The target is the HPr-rel-A system PqqD family peptide chaperone from Labrys.

Target sequence: MTSADSVRYRAVAGLERTLLPDGCAVYDRGRREIHYLNPAATAILALCGTANDRESIAEALQGLFNLPAAPSEDVGACIDTLAEKGLIEIQIDPFGRTDRT

Starting antibody Fv, with heavy (HC) and light (LC) chains each numbered sequentially: VH: DVQLQESGPSLVKPSQTLSLTCSVTGDSITNDDWSWIRKFPGNRLEYMGYVYRNGDTYYNPSLKSRISITRDTSKNQYYLDLNSVTTEDTATYYCANNGLEYWGQGTLVTVSA VL: DIVLTQSPATLSVTPGNSVSLSCRASQSISFFLHWYQQKSHESPRLLIKYLPILHSGIPSRFRGRGRGTRFRLSINSVETEDFGMYFCQQDLQTNKTFGGGTKLEIK

Computed backbone of the complex, before any changes:
């Protein structure tokens, strides 16, 4: 993506994962809170271990879950939920590096 | 392109402190979390710990009382200090981002009298 | 700590043939398994992050499979540049651990 306004997401620091049969429990050490995530949310949070954009996350989920198409709307909704829980944050590129200059 | 380069002494005496610097170019170190990994003779890799972009740290429990990882955002560098070294600390030391996607070239540190 | 056990320790192959490398975890790590290649005098190179996702720029002859405790890295039609060490790595837990490695060498 060459847009200067591309939105990337990154998991907050200090999260600890415990596997469950159908996802994971995530302990947020900073807030002293436990969150229960389904398999898709678990994967999305993991993919935000480094700053990542919505389109790349959706493509990764397509491959990880062997889906017929990238689940862009479901990923967007899950990102919003994870952000509400304080588990991910927005990272905005301060300078866009496009080849048009 | 993010690039990492380790620097520091190649020879350290037992009981001294091993101190290494990782210089990061191509991005600000405030944009990621940063790790140290070492590779022993015989190809065993050990994750040593990291410093978060907010300055908090995590250390491998096997090293906890001896290790310190710090950073200087004005120099775009982060550091490893490993106290009270023995010959068992002889290894190639790598800096990397915490996702282990970008690695430095590695620097061999020998601990010998 | 989660122990990763790689086998075999050394695998000899003639270029053009296909191989499969094994990694076994001491407890379930779901899909939190990654693969690295390391050639002599080089730093580790990420091949696969979170099975089965190939890292950008990695040839499609590499394939990761498995989930839970048993994992494999396959290389279809090995090329001469593929010789070197291969490591699996887990990051389910904050204390990341690596397997002992498999050396891929020319037969």
């Amino acid at each position: 993506m060459t847009s200067a306004d591309s939105v990337r997401y990154r998991a907050v620091a200090g999260l600890e994962r415990t596997l469950l049969p159908d996802g994971c429990a995530v302990y947020d050490r900073g807030r002293r809170e436990i969150h229960y995530l389904n398999p898709a949310a678990t994967a999305i949070l993991a993919l935000c271990g480094t700053a990542n954009d919505r389109e790349s996350i959706a493509e990764a989920l397509q491959g990880l879950f062997n889906l017929p198409a990238a689940p862009s709307e479901d990923v967007g909704a899950c990102i919003d939920t994870l952000a509400e829980k304080g588990l991910i944050e927005i990272q905005i590129d301060p300078f866009g590096r496009t080849d048009r200059t | 392109d993010v690039q990492l380069q380790e620097s520091g002494p190649s020879l350290v005496k037992p009981s001294q402190t091993l101190s290494l610097t990782c210089s990061v170019t191509g991005d600000s170190i405030t944009n990621d979390d940063w790790s140290w990994i070492r590779k022993f003779p015989g190809n065993r890799l050990e994750y040593m710990g990291y410093v978060y972009r907010n300055g908090d740290t995590y250390y491998n429990p096997s090293l906890k009382s001896r290790i310190s990882i710090t950073r200087d955002t004005s120099k775009n560098q982060y550091y490893l200090d490993l106290n009270s070294v023995t010959t068992e600390d002889t290894a190639t030391y790598y800096c990397a981002n915490n996702g282990l996607e970008y690695w430095g070239q590695g620097t061999l540190v020998t601990v010998s009298a | 700590d989660i122990v990763l056990t790689q086998s075999p320790a050394t695998l000899s192959v003639t270029p053009g043939n296909s191989v499969s490398l094994s990694c076994r975890a001491s407890q379930s790590i779901s899909f939190f398994l990654h693969w690295y290649q390391q050639k002599s005098h080089e730093s580790p190179r990420l091949l696969i992050k979170y099975l089965p996702i190939l890292h950008s720029g990695i040839p499609s002859r590499f394939r990761g499979r498995g989930r839970g405790t048993r994992f494999r890295l396959s290389i279809n039609s090995v090329e001469t540049e593929d010789f070197g060490m291969y490591f699996c790595q887990q990051d389910l837990q904050t204390n990341k651990t690596f397997g002992g490695g498999t050396k891929l060498e020319i037969k």

All structures and binding outcomes here are model predictions, with nothing measured in the laboratory.

Step 1 is LC Pro52Asn, at a CDR-L2 position resting against target Leu64. The variant is superior by the score and is carried forward. The asparagine hydrogen-bonds to the backbone of target Gly63, a bond that proline cannot donate and the likely source of the gain.

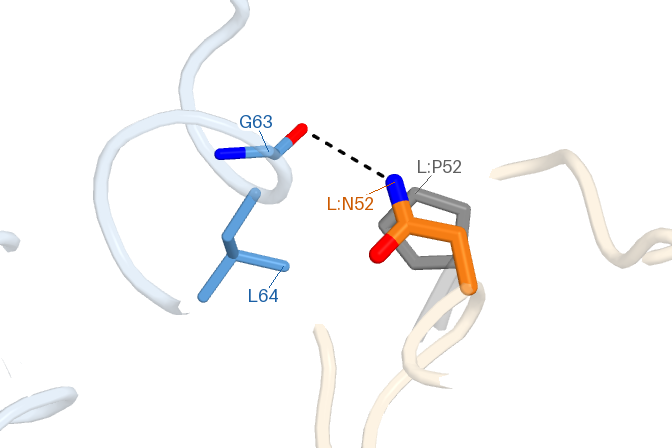
LC Pro52Asn beside target Gly63 and Leu64, with the old side chain gray, the new one orange and target residues blue. Here and below, any dashes link polar atoms that lie close in one sampled model; the text counts only contacts that most of the models share.

Step 2 combines HC Tyr52Ser/Arg53Val/Tyr102Lys with LC Ser30Val. HC Tyr52 contacts target Ala13, HC Arg53 target Arg10 and Ala11, and LC Ser30 target Leu19, while HC Tyr102 has no stable partner. By the score, the result is far inferior. The pose shifts, and although LC Val30 still meets Leu19, the shortened CDR-H2 residues only graze the target, which may explain the decline.

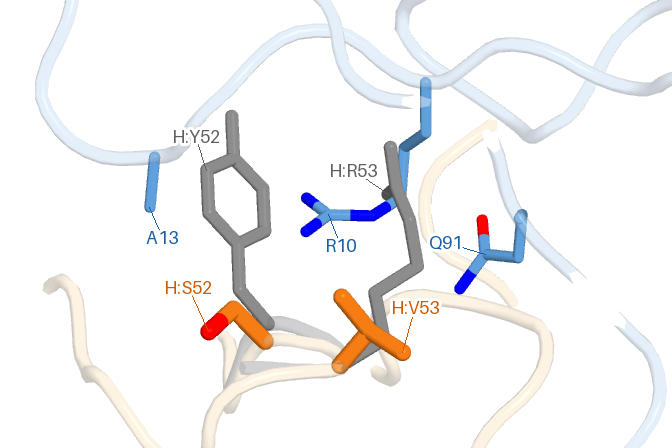
HC Tyr52Ser/Arg53Val with target Arg10, Ala13 and Gln91.

Step 3 introduces HC Asp33Met/Tyr102Asn and LC Ser30Thr/Leu92Pro. HC Asp33 forms a salt bridge with target Arg10, and LC Leu92 bonds through its backbone to target Arg17 and, like LC Ser30, touches Leu19. This variant is far inferior and cannot be placed reliably. Methionine removes a charge and proline constrains the backbone, so either could be responsible.

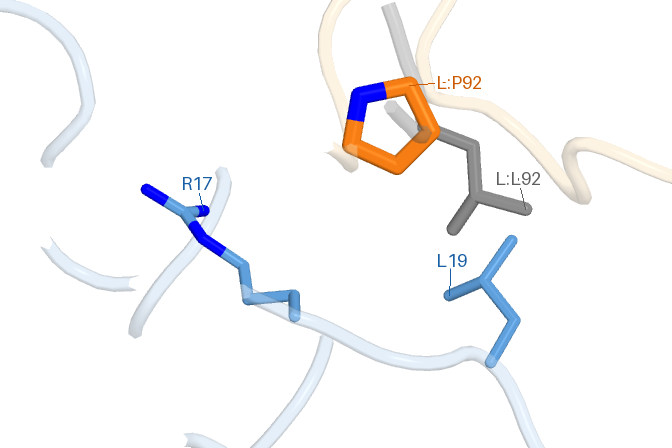
LC Leu92Pro with target Arg17 and Leu19.

Step 4 is LC Leu51Ala/Ile53Leu/Thr94Leu. The outgoing residues contact target Leu64, contact Ala60, and brush Leu15 and Glu16, respectively. Superior by the score, the variant becomes the best design so far. LC Ala51 loses its contact and LC Leu94 changes little, but LC Leu53 spans target Ala60, Gly63 and Leu64, and LC Asn52 also settles against Leu64. A closer fit to this nonpolar helical face probably helps.

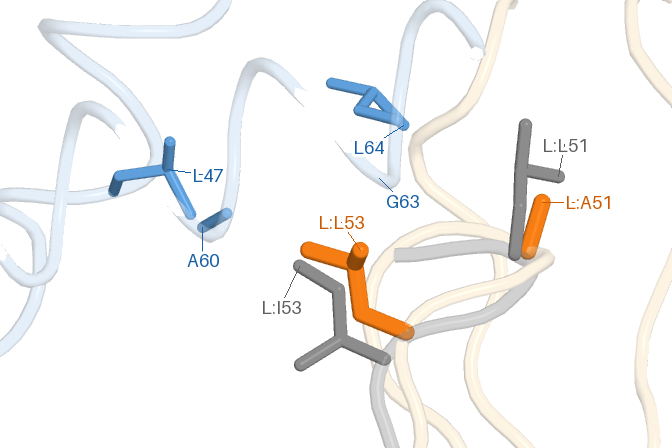
LC Leu51Ala/Ile53Leu with target Leu47, Ala60, Gly63 and Leu64.

Step 5, HC Asn31Ile/Asp32Phe/Arg53Thr, replaces three residues that engage target Arg10: by a backbone hydrogen bond, a salt bridge and packing, in that order. HC Arg53 also bonds to target Ala11 and Glu89. The score is essentially unchanged, and the replacements are not kept. In a shifted pose, only HC Phe32 of the three holds contact, lying against target Arg10, Ala51 and Gln91. Its packing may offset the lost polar bonds.

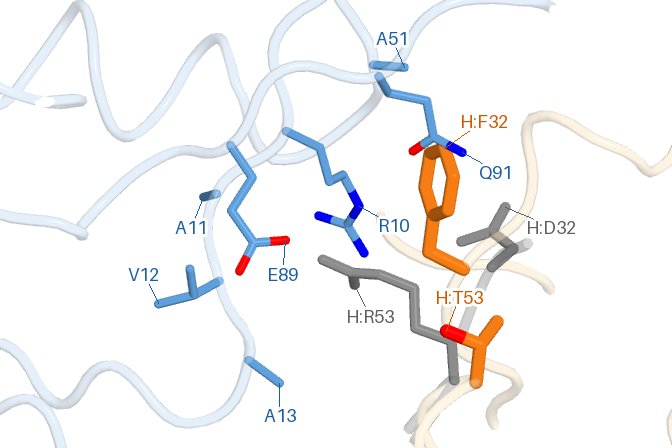
HC Asp32Phe/Arg53Thr with target Arg10, Ala51, Glu89 and Gln91.

Step 6 is HC Ile29Val, at a CDR-H1 position with no lasting target contact. The variant is on a par with the best design so far, which stands. Valine makes no contact either, so the missing methyl group seems unimportant.

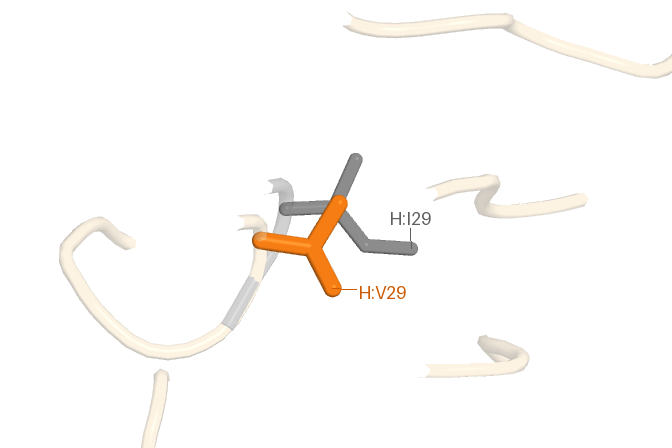
HC Ile29Val, with no target residue near enough to show.

Step 7 joins HC Asp32Trp/Arg53Asn to LC Phe32Gly/Leu92Tyr. Both HC residues engage target Arg10, LC Phe32 lies against target Arg17, Thr42 and Ala46, and LC Leu92 meets Arg17 and Leu19. The outcome is far inferior, with no dependable pose. Since both HC positions tolerate other replacements in step 5, suspicion falls partly on the LC, where glycine removes an entire ring.

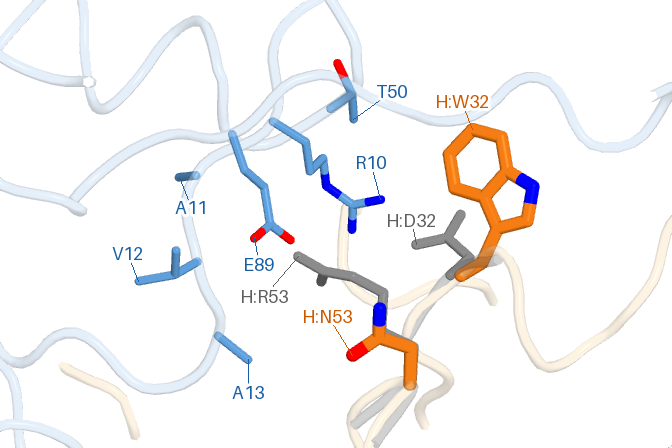
HC Asp32Trp/Arg53Asn with target Arg10, Ala11 and Glu89.

Step 8 comprises HC Arg53His and LC Ser28Asn/Phe32Ser/Leu53Ser. HC Arg53 pairs with target Glu89, LC Ser28 grazes target Leu19, and LC Phe32 and Leu53 cover the target's helices. The score marks this variant as far inferior. HC His53 hydrogen-bonds to Glu89 and LC Asn28 reaches Leu19, but both new serines make only glancing contact. They are probably too small and polar for these surfaces.

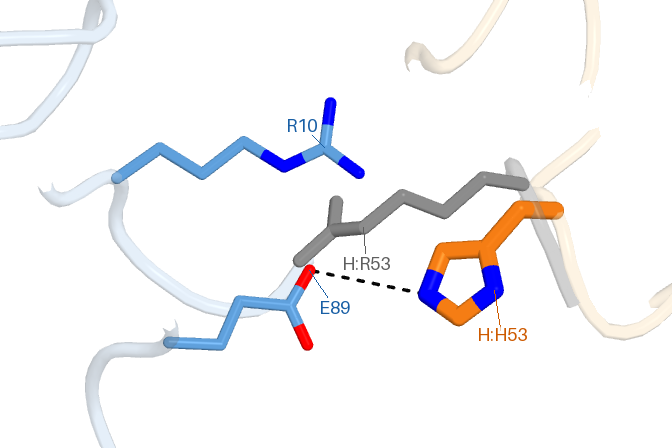
HC Arg53His with target Arg10 and Glu89.

Step 9 tests HC Asp33Tyr with LC Phe31Tyr/Asp91Asn. HC Asp33 pairs with target Arg10, LC Phe31 sits on target Thr42, Ala43 and Leu64, and the backbone of LC Asp91 bonds to target Arg17. The variant proves far inferior, and its placement is uncertain. Two lost negative charges near arginines, or a hydroxyl added at a largely nonpolar patch, could account for this.

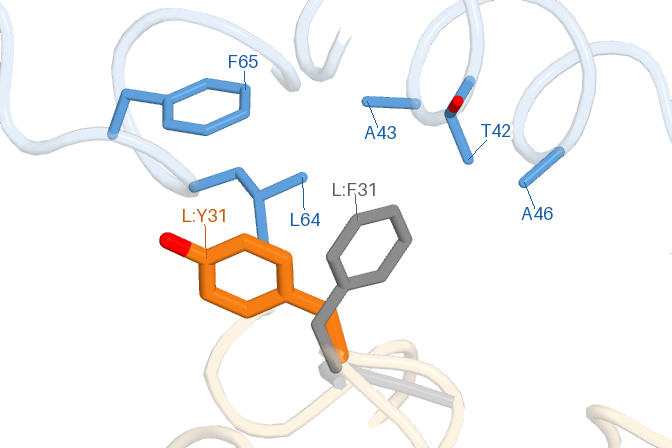
LC Phe31Tyr with target Thr42, Ala43 and Leu64.

Step 10 is HC Asn31Phe/Asp32Trp with LC Asp91Tyr, replacing two partners of target Arg10 and one of target Arg17. It is far inferior by the score. No reliable pose emerges, perhaps because three bulky rings crowd sites that held small polar groups.

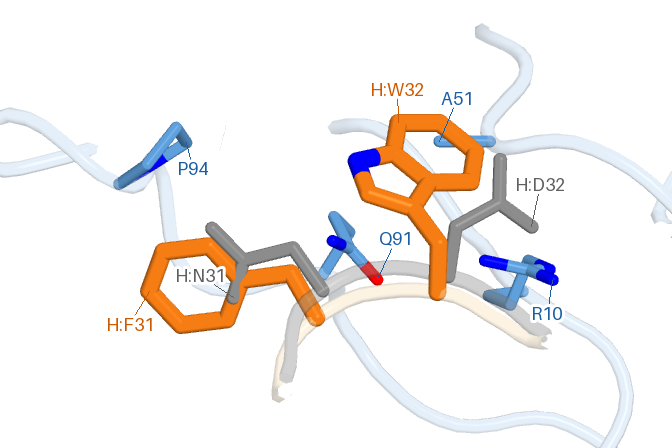
HC Asn31Phe/Asp32Trp with target Arg10, Ala51 and Gln91.

Step 11 brings together HC Tyr52Val and LC Tyr50Arg/Leu53Tyr. HC Tyr52 touches target Ala13, LC Tyr50 covers target Ala46 and Leu47 and bonds to the Ala46 backbone, and LC Leu53 lies along target Ala60, Gly63 and Leu64. The result is far inferior and lacks a trustworthy pose. A charge and a larger ring may fit poorly against these nonpolar helices.

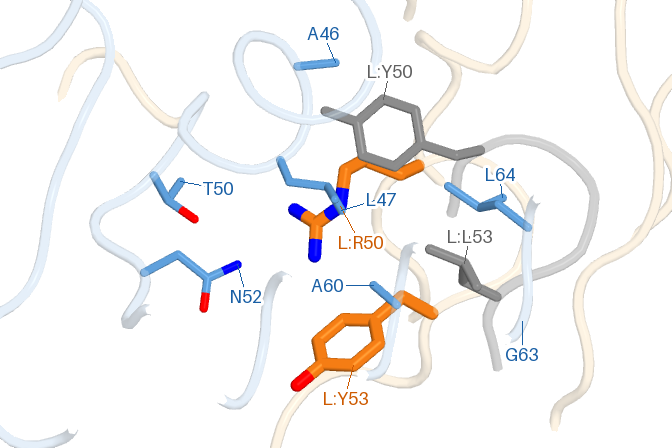
LC Tyr50Arg/Leu53Tyr with target Ala46, Leu47, Ala60 and Leu64.

Step 12 applies HC Asn31Gly and LC Phe31His/Phe32Trp/Asn52Asp. HC Asn31 bonds to target Arg10, the phenylalanines flank target Thr42, and LC Asn52 bonds to the backbone of target Leu64. By the score, this is far inferior. The antibody docks differently, with LC His31 and Trp32 near target Ser6 and LC Asp52 out of contact. The original site may reject the altered rings, and an aspartate side chain cannot donate asparagine's hydrogen bond.

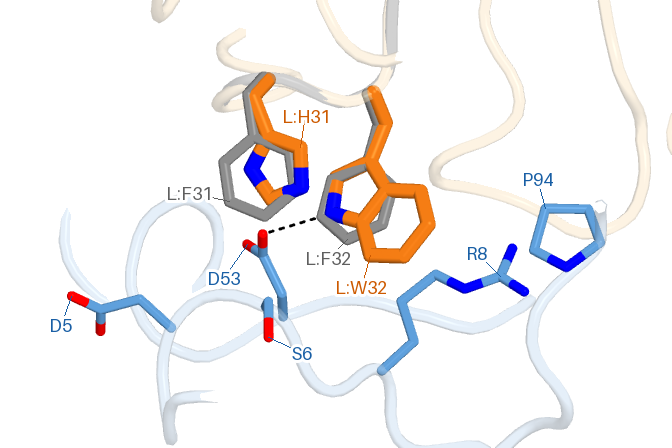
LC Phe31His/Phe32Trp with target Asp5, Ser6, Arg8 and Asp53.

Step 13 consists of HC Asp32Glu/Glu101Lys and LC Phe32Ile/Leu53Thr. HC Asp32 pairs with target Arg10, HC Glu101 skims target Thr50, and the LC residues pack against the target's helices. The variant is inferior by the score. The salt bridge survives, but LC Ile32 retains only target Ala46, and HC Lys101 and LC Thr53 have no stable contact. Reduced packing is the likely cost.

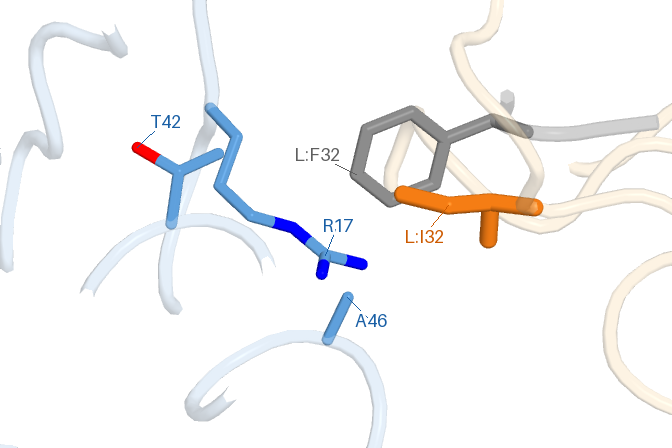
LC Phe32Ile with target Arg17, Thr42 and Ala46.

Step 14, LC Phe32Leu/Tyr50Thr/Leu53Phe, alters the residues covering the target's helices from Thr42 to Leu64. It comes out far inferior. In a shifted pose, LC Leu32 keeps only target Ala46, LC Thr50 keeps only Leu47, and LC Phe53 moves onto Leu47, Ser56 and Ala60. LC Leu92 also loses its bond to target Arg17. Shape appears to matter here as well as hydrophobicity.

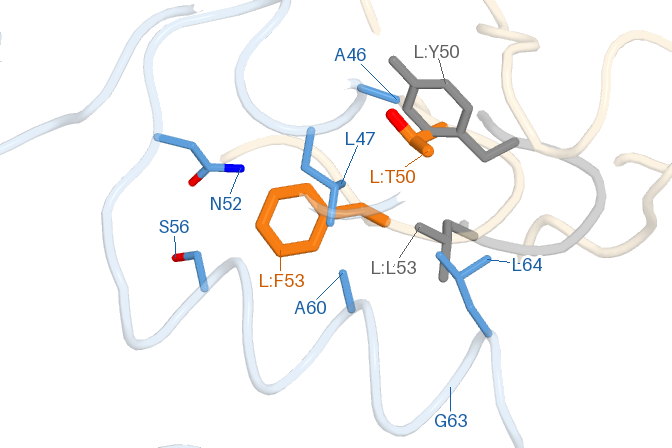
LC Tyr50Thr/Leu53Phe with target Ala46, Leu47, Ser56 and Ala60.

Step 15 is HC Asn31Gly/Tyr52Asp/Gly99Ala/Glu101Ile. In that order, the old residues bond to target Arg10, touch Ala13, make no steady contact, and skim Thr50. The variant is superior by the score and becomes the best design so far. The HC Gly31 backbone bonds to both target Arg10 and Gln91, HC Asp52 keeps the Ala13 contact, and HC Ala99 and Ile101 just reach Thr50. The added bond may contribute, but no single replacement can be credited.

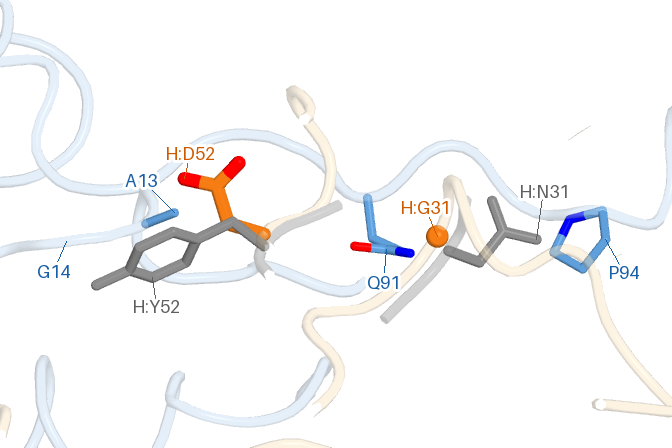
HC Asn31Gly/Tyr52Asp with target Ala13, Gly14 and Gln91.

Step 16 combines HC Asp32Glu/Asp52Arg with LC Asn52Ala/Leu53Val. The aspartates meet target Arg10 and Ala13, respectively, while LC Asn52 bonds to the backbone of target Gly63 and Leu64 and LC Leu53 packs alongside. The result is far inferior. Both HC contacts persist, but LC Ala52 forms neither bond, LC Val53 misses Gly63, and LC Leu92 loses its bond to target Arg17. A looser hold on the helix is a plausible cause.

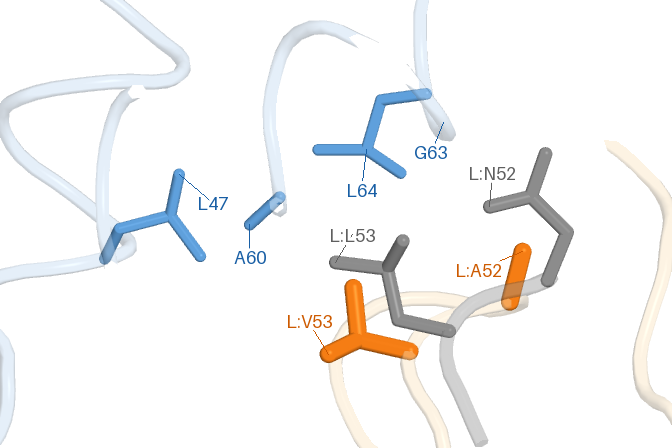
LC Asn52Ala/Leu53Val with target Ala60, Gly63 and Leu64.

The best design overall is that of step 15, carrying HC Asn31Gly/Tyr52Asp/Gly99Ala/Glu101Ile and LC Leu51Ala/Pro52Asn/Ile53Leu/Thr94Leu. It is far superior to the start by the score, and its predicted interface is confident.

Final sequence: VH: DVQLQESGPSLVKPSQTLSLTCSVTGDSITGDDWSWIRKFPGNRLEYMGYVDRNGDTYYNPSLKSRISITRDTSKNQYYLDLNSVTTEDTATYYCANNALIYWGQGTLVTVSA VL: DIVLTQSPATLSVTPGNSVSLSCRASQSISFFLHWYQQKSHESPRLLIKYANLLHSGIPSRFRGRGRGTRFRLSINSVETEDFGMYFCQQDLQLNKTFGGGTKLEIK

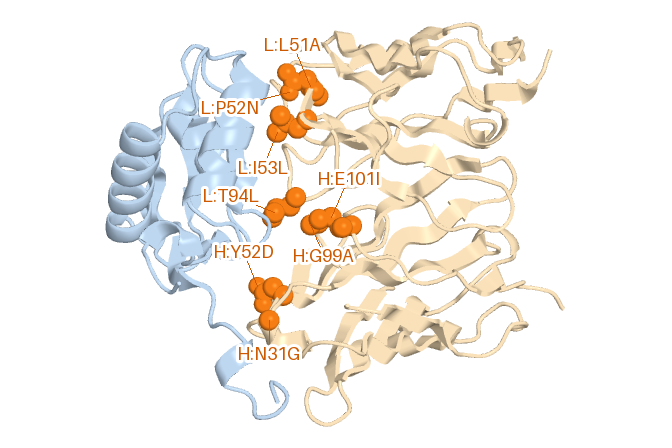
The final complex, with the target pale blue, the binder pale orange and side chains that differ from the start as orange spheres.

The predictions favor a binder that covers the target's helices with well-fitted aromatic and aliphatic side chains: LC Phe31, Phe32 and Tyr50 over target Thr42, Ala43, Ala46 and Leu47, and LC Leu53 over Ala60, Gly63 and Leu64. They also favor a hydrogen-bond donor at LC position 52 for the backbone of target Gly63 and Leu64, where asparagine gives the only gain traced to a single replacement. LC Asp91 and Leu92 hold target Arg17 through backbone bonds, with the leucine also covering Leu19. Target Arg10 is met by acidic HC Asp32 and Asp33 and the backbone of HC Gly31, although HC positions 31, 32 and 53 allow some variation.

The changes to avoid are shrinking, enlarging or adding polarity to the LC residues that pack on the helices, removing the donor at LC position 52, and replacing HC Asp33 or LC Asp91 or Leu92. Each appears only alongside other replacements, so its individual cost to predicted binding remains uncertain.